The target is an Hcp family type VI secretion system effector from Erwinia: MSTDIFLKIDGVTGESRDARHQGWIQIESFSWGATQPSGMETGSGGGSGKVIYRDLTVNAFIDKATSGLVRYVSNGKHINSVQLSSCKAGGEQLEFFRITLKQVMVTDVIFNGASEQDLFGVTYCFRAAEVSNHYFEQTQEGSRGAEFSSGWNIKENREI

The starting design is an 82-residue minibinder: DNAKILKMNDDEILYYALRKALSIAAKQLKVRLSKKEFEKLAKEMFKAVASGDRAKSMATYKSVIARRRAKRAKQAKEEGIQ

This is the structural model for those sequences.
């Protein structure tokens, strides 16, 4: 299955010509997750620490949007919203996964010089006050099926 | 320097980013570039990427990388390594 990944950053225009993601940034790969620290050692009472959400990390090629990312990492200003959308390539090119970040800081812009990949890569890292995600199943007919979502207010350590 | 970057416009920042990428790639491939060669490649990459045409940007990246690999190979033969 071929996957197309797009990133929308409020105030930053990318180069995508995709019909549903015009002006978004094309992303090669991403990583994101959460960790619940646990002190479940012998002799401790139960009880988890606060959940730790990892920064959204995306890998891209340097494009016109890179100037905006460098500006944000340099000035430390918040971005209202950042959205990552993963879509299945094919006849019905449907989004199957979405991450939405609110009140976002760009924590890193890392330039990855070309080597064995023959390309000029860049990595962007985002930390947010709020995160949500959506999973969209695809029906046997290839249309959008069930939706599953979750959300977390990271700053306040509570479910949304 | 963050202070200098904050005074730059978008094109200046894009050029800065491409120079950083080129510098890192030169170190990873252990290829020496003269100041003139470096600036020529950086301007070539900037022109392609500033166009906003991803196909042109990717083709230019591949071309630049190929020429640098050829220079690395020539340089290695002159130094007796390969």

The site combines a target helix carrying S67, V70, R71, S74 and N75 with a hydrophobic patch formed by F61, I62, F111, L119 and F120, bordered by acidic residues. Everything said here about binding, from structures to outcomes, is computed rather than measured. Each trial alters the current lead, which is initially the starting design.

What happens when the binder receives R to Y at position 54 and Y to F at position 61? R54 touches target Q26 and forms a salt bridge with E28, while Y61 rests on target F120 and hydrogen-bonds to the I62 backbone.

Prediction: The pair is predicted to diminish binding. Y54 shifts to target I62 and L119, and binder F61 keeps only target F120. Losing either the salt bridge or the hydrogen bond could be responsible.

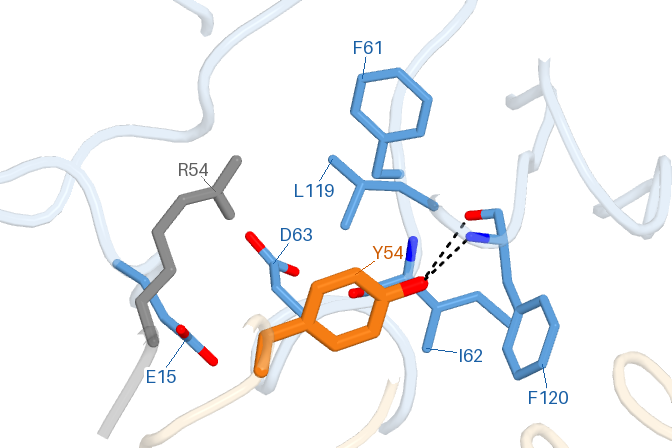
R to Y at position 54, with the old binder overlaid on the new pose, shows the old side chain in gray, the new in orange and target residues including I62 and L119 in blue. Throughout, dashed lines are the polar contacts of just the one model drawn; the text follows the consensus of the predictions, so the two can differ.

How does L to N at position 14 fare? The leucine only grazes target I62, D63 and S67.

Prediction: A large predicted loss follows, and the binder can no longer be placed reliably. Leucine may support the binder's own helix and core, a job that suits polar asparagine poorly.

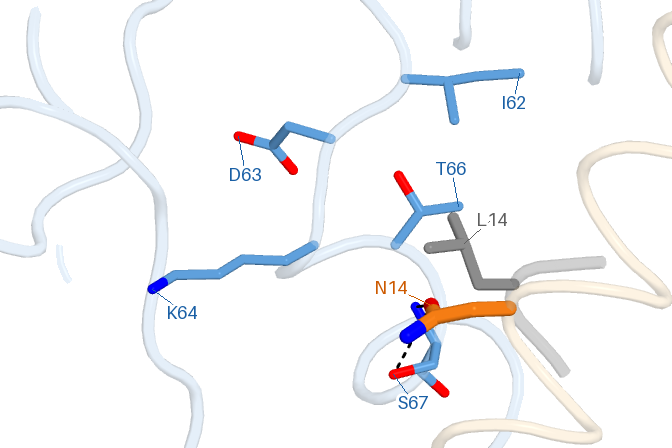
L to N at position 14 appears beside target I62, D63 and S67.

What about M to L at position 58, where methionine lies against target F61 and L119?

Prediction: This replacement is predicted to diminish binding sharply. L58 keeps target L119 but loses F61, and binder R54 parts from target Q26 and E28. Branched leucine probably lacks methionine's reach and flexibility.

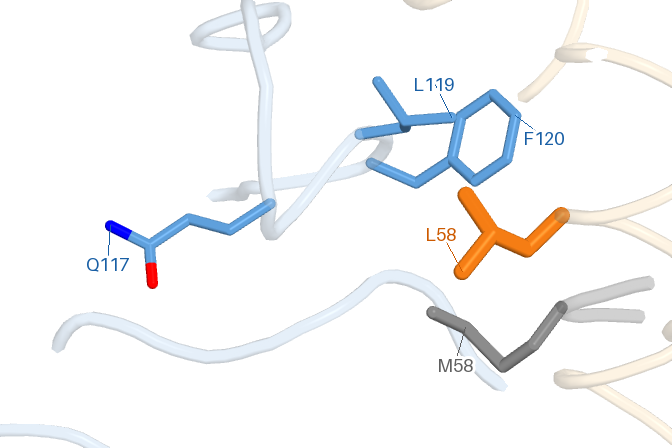
M to L at position 58 is shown near target L119 and F120, with the old binder overlaid on the new pose.

What comes of I to V at position 5 together with I to R at position 65? I5 touches target V70, and I65 sits among target A114, D118, L119 and F120.

Prediction: The predicted loss is large, with no dependable binding arrangement. Putting a charge against hydrophobic residues may be costly, though the shorter valine could also contribute.

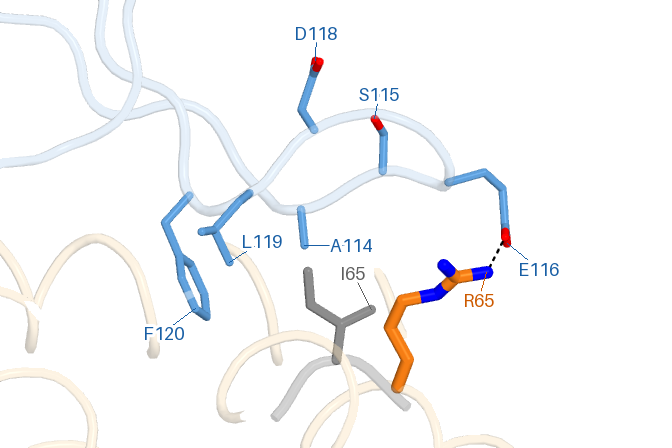
I to R at position 65 is drawn with target A114, D118, L119 and F120.

How does binding respond to L to Y at position 18 and R to H at position 69? L18 meets target I62, while R69 forms a salt bridge with target D118 and a hydrogen bond to the S115 backbone.

Prediction: The result is a predicted loss. Y18 reaches target I62 and F120, but H69 has no stable partner, and binder R54 switches its salt bridge from target E28 to E15. The extra aromatic contact may not repay the lost polar links.

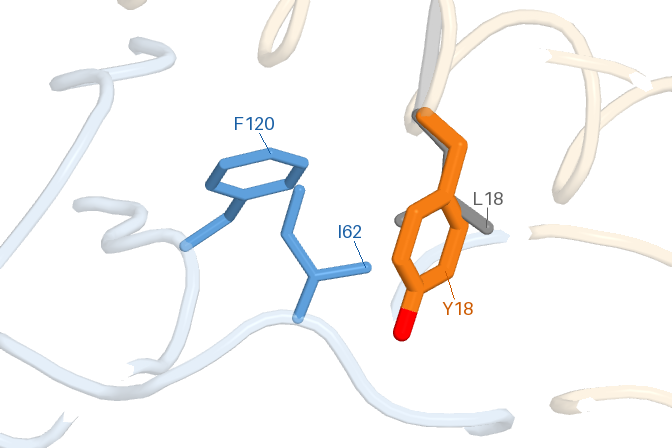
L to Y at position 18 appears with target I62 and F120.

What does L to V at position 6 do? L6 rests against S74 and N75 on the target helix.

Prediction: Binding is predicted to diminish greatly. V6 merely brushes target R71, and binder I65 loses target F120. Valine seems too short to reach this end of the helix.

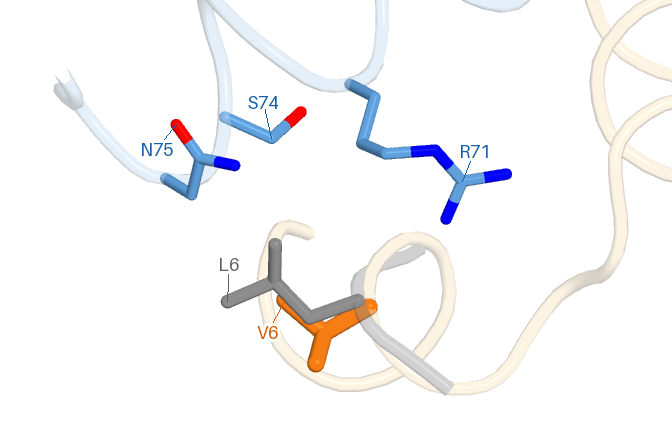
L to V at position 6 is shown beside target R71, S74 and N75.

What follows from A to V at position 17 with I to K at position 24? Both original residues touch target F111, and I24 also meets target G113.

Prediction: The pair brings a predicted gain and becomes the current lead. V17 stays on target F111, and K24 hydrogen-bonds to that residue's backbone. Binder A25 and Q28 now meet target L119, and binder L29 meets target E116, while binder K20 and A25 give up earlier contacts. Fuller hydrophobic packing, the new bond or both may help.

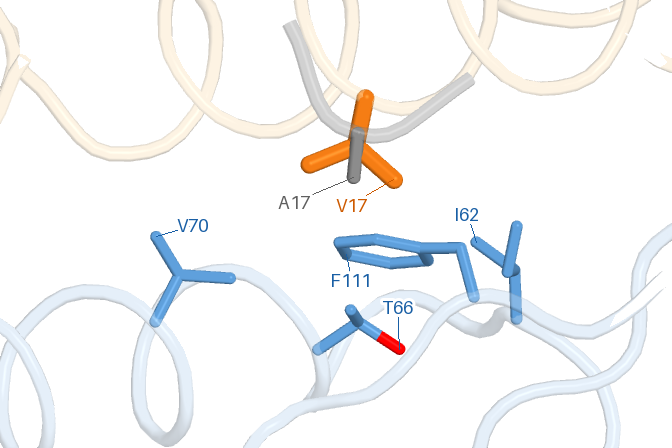
A to V at position 17 is drawn among target I62, V70 and F111.

How does V to I at position 49 turn out? The valine lies against target D63.

Prediction: A large predicted loss results. I49 still touches target D63, but binder A25, Q28 and L29 lose their recently acquired contacts with target L119 and E116. The added bulk may shift how the binder sits.

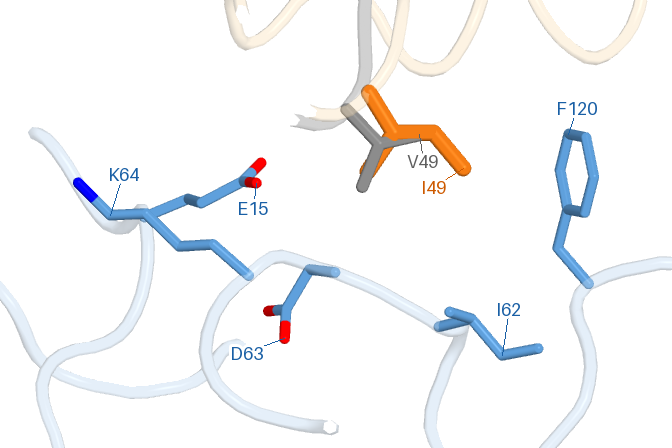
V to I at position 49 appears near target I62, D63 and K64.

What is the effect of Y to I at position 61, where tyrosine links to target F120 and the I62 backbone?

Prediction: It is predicted to diminish binding substantially. I61 retains target F120 but cannot make the hydrogen bond, and binder V64 loses target F120. Phenylalanine also lacks that bond in the earlier paired trial, suggesting that tyrosine's hydroxyl matters.

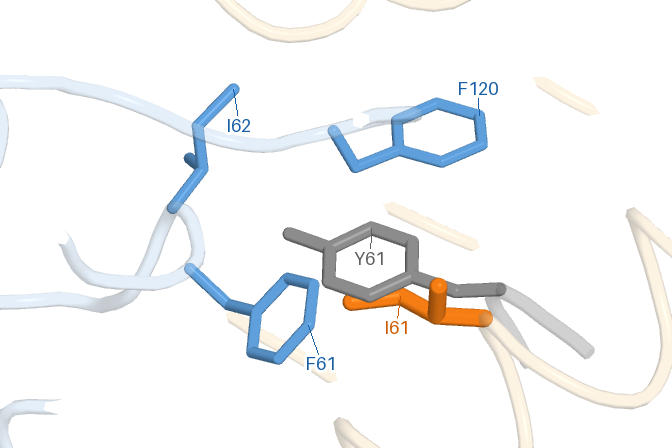
Y to I at position 61 is shown with target F61, I62 and F120.

And M to I at position 45, another binder residue resting on target F120?

Prediction: Here the predicted loss is large. I45 keeps that contact, but binder Y61 loses its hydrogen bond, and binder Q28 and L29 leave target L119. Branching close to the backbone may disturb the surrounding fit.

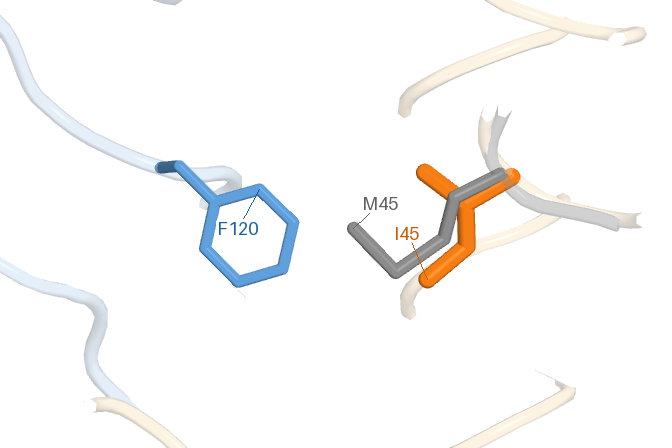
M to I at position 45 is drawn next to target F120.

What happens with G to H at position 52? This loop glycine makes only glancing contact with target E15 and K64.

Prediction: Binding is predicted to diminish steeply, and the binder's placement becomes uncertain. The turn may need glycine's backbone freedom or lack room for a ring.

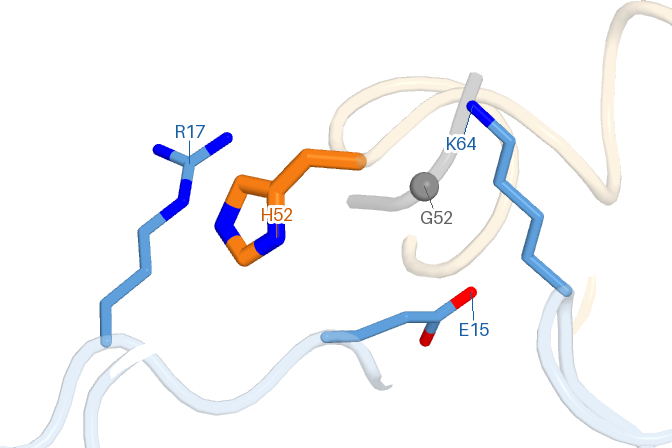
G to H at position 52 appears near target E15 and K64, with the variant overlaid on the earlier pose.

How do V to K at position 49 and S to H at position 57 fare together? V49 contacts target D63, and S57 just brushes target E15.

Prediction: They produce a large predicted loss and no trustworthy model of the complex. Despite the nearby acids, lysine may be too bulky, as isoleucine seems to be, but histidine could equally be responsible.

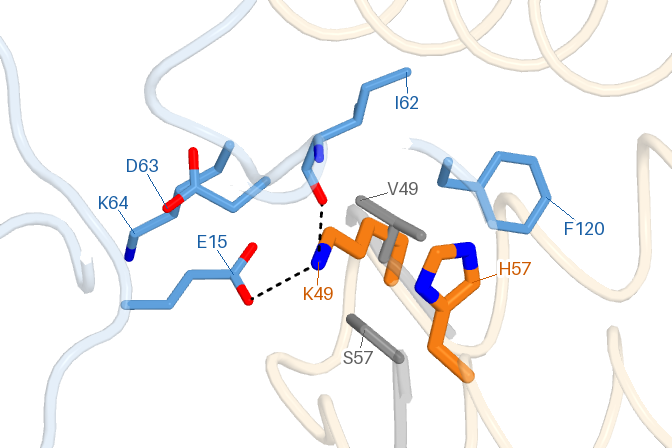
V to K at position 49 and S to H at position 57 are shown near target E15, I62 and D63.

What does L to Y at position 14 bring? The leucine lies at the fringe of target I62, D63 and S67.

Prediction: The predicted loss is severe, leaving the binding arrangement unresolved. With both asparagine and tyrosine disfavored, this position probably needs a medium-sized hydrophobic side chain.

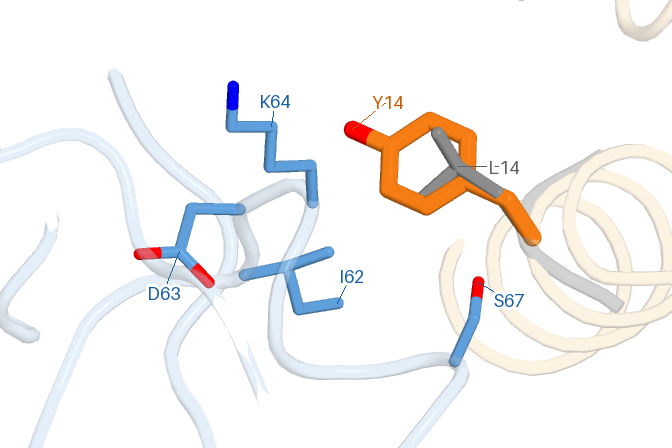
L to Y at position 14 is drawn beside target I62, D63 and S67.

What about I to A at position 5 with R to H at position 54? I5 covers target V70, while R54 engages target Q26 and E28.

Prediction: Together they are predicted to diminish binding heavily, and no reliable placement emerges. Alanine offers less hydrophobic surface, and histidine lacks arginine's reach and steady charge, so either could explain it.

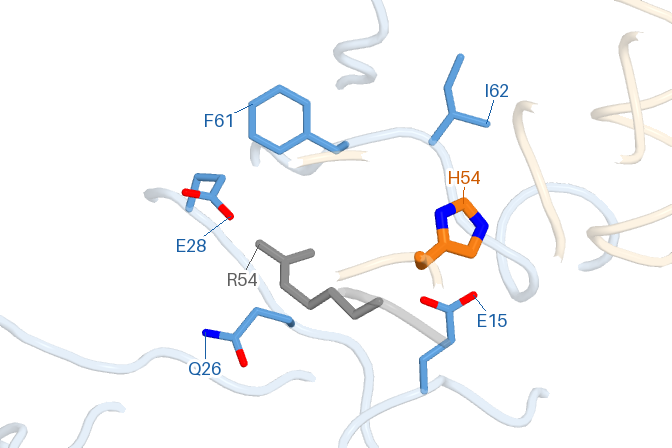
R to H at position 54 appears with target Q26 and E28, with the variant overlaid on the earlier pose.

How does S to T at position 57 affect binding? The serine only skims target E15.

Prediction: The replacement is predicted to boost binding and joins the current lead. T57 lightly touches target I62. Binder K24 gains target G113 and binder A25 gains target F120, while binder Q28 loses a hydrogen bond to the target A114 backbone. The added methyl may improve the fit, though its faint contact does not explain the gain by itself.

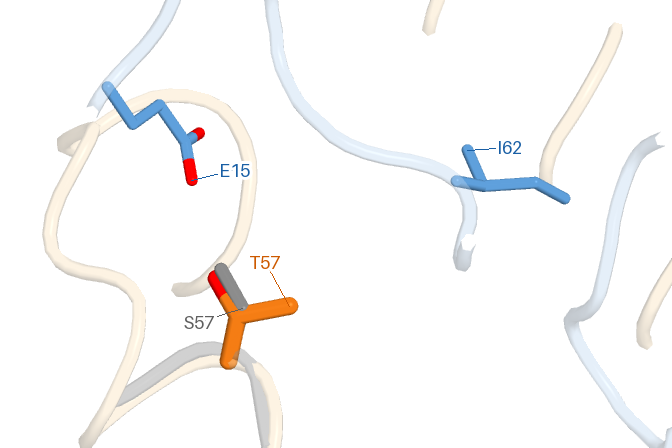
S to T at position 57 is shown with target E15 and I62.

What results from I to N at position 81, a loop residue with no lasting contact with the target?

Prediction: Predicted binding is essentially unchanged, and the current lead keeps its isoleucine. N81 likewise finds no stable partner, probably because this tail lies away from the interface.

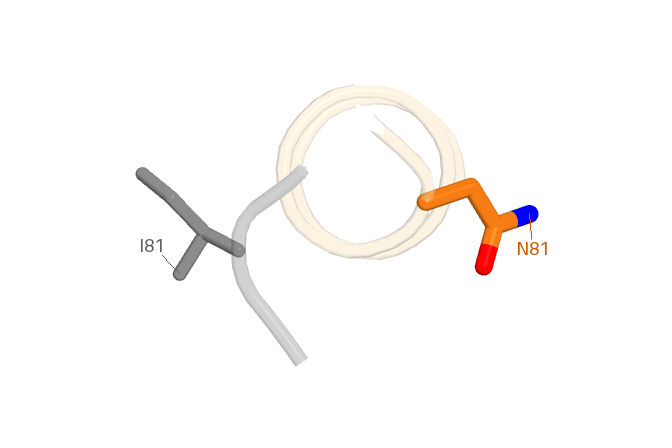
I to N at position 81 is shown with the old binder overlaid on the new pose and no target residue close enough to draw.

The best design overall carries A to V at position 17, I to K at position 24 and S to T at position 57. It has a confidently modelled interface and a predicted gain in binding over the start.

Its sequence is: DNAKILKMNDDEILYYVLRKALSKAAKQLKVRLSKKEFEKLAKEMFKAVASGDRAKTMATYKSVIARRRAKRAKQAKEEGIQ

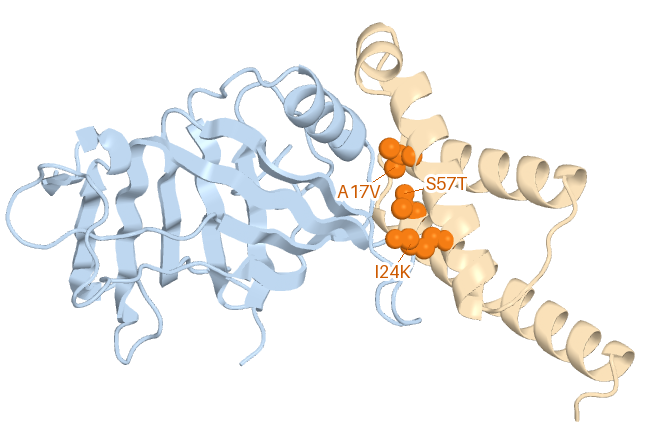
The final complex shows the target in pale blue and the binder in pale orange, with the side chains that differ from the start as orange spheres.

For this target, the predictions favor closely fitted hydrophobic side chains over its I62, F111, L119 and F120, supplied by binder V17, L18, A21, A25 and I65. They prefer flexible methionines at binder positions 45 and 58, against target F120 and F61 respectively. Along the target helix, they favor keeping the reach of binder I5 and L6, with the clearest evidence for L6.

Around this core, the favored design makes specific polar links. Binder Y61 and K24 hydrogen-bond to the target backbone, although K24 is tested only together with V17. Binder D10, R54 and R69 form salt bridges with target R71, E28 and E116 respectively. At the binder's margins, the predictions favor leucine at 14, valine at 49, glycine at 52 and threonine at 57. They argue against bulkier residues at these positions, against shortening the hydrophobic anchors or removing polar links, and against assuming that one hydrophobic side chain can stand in for another.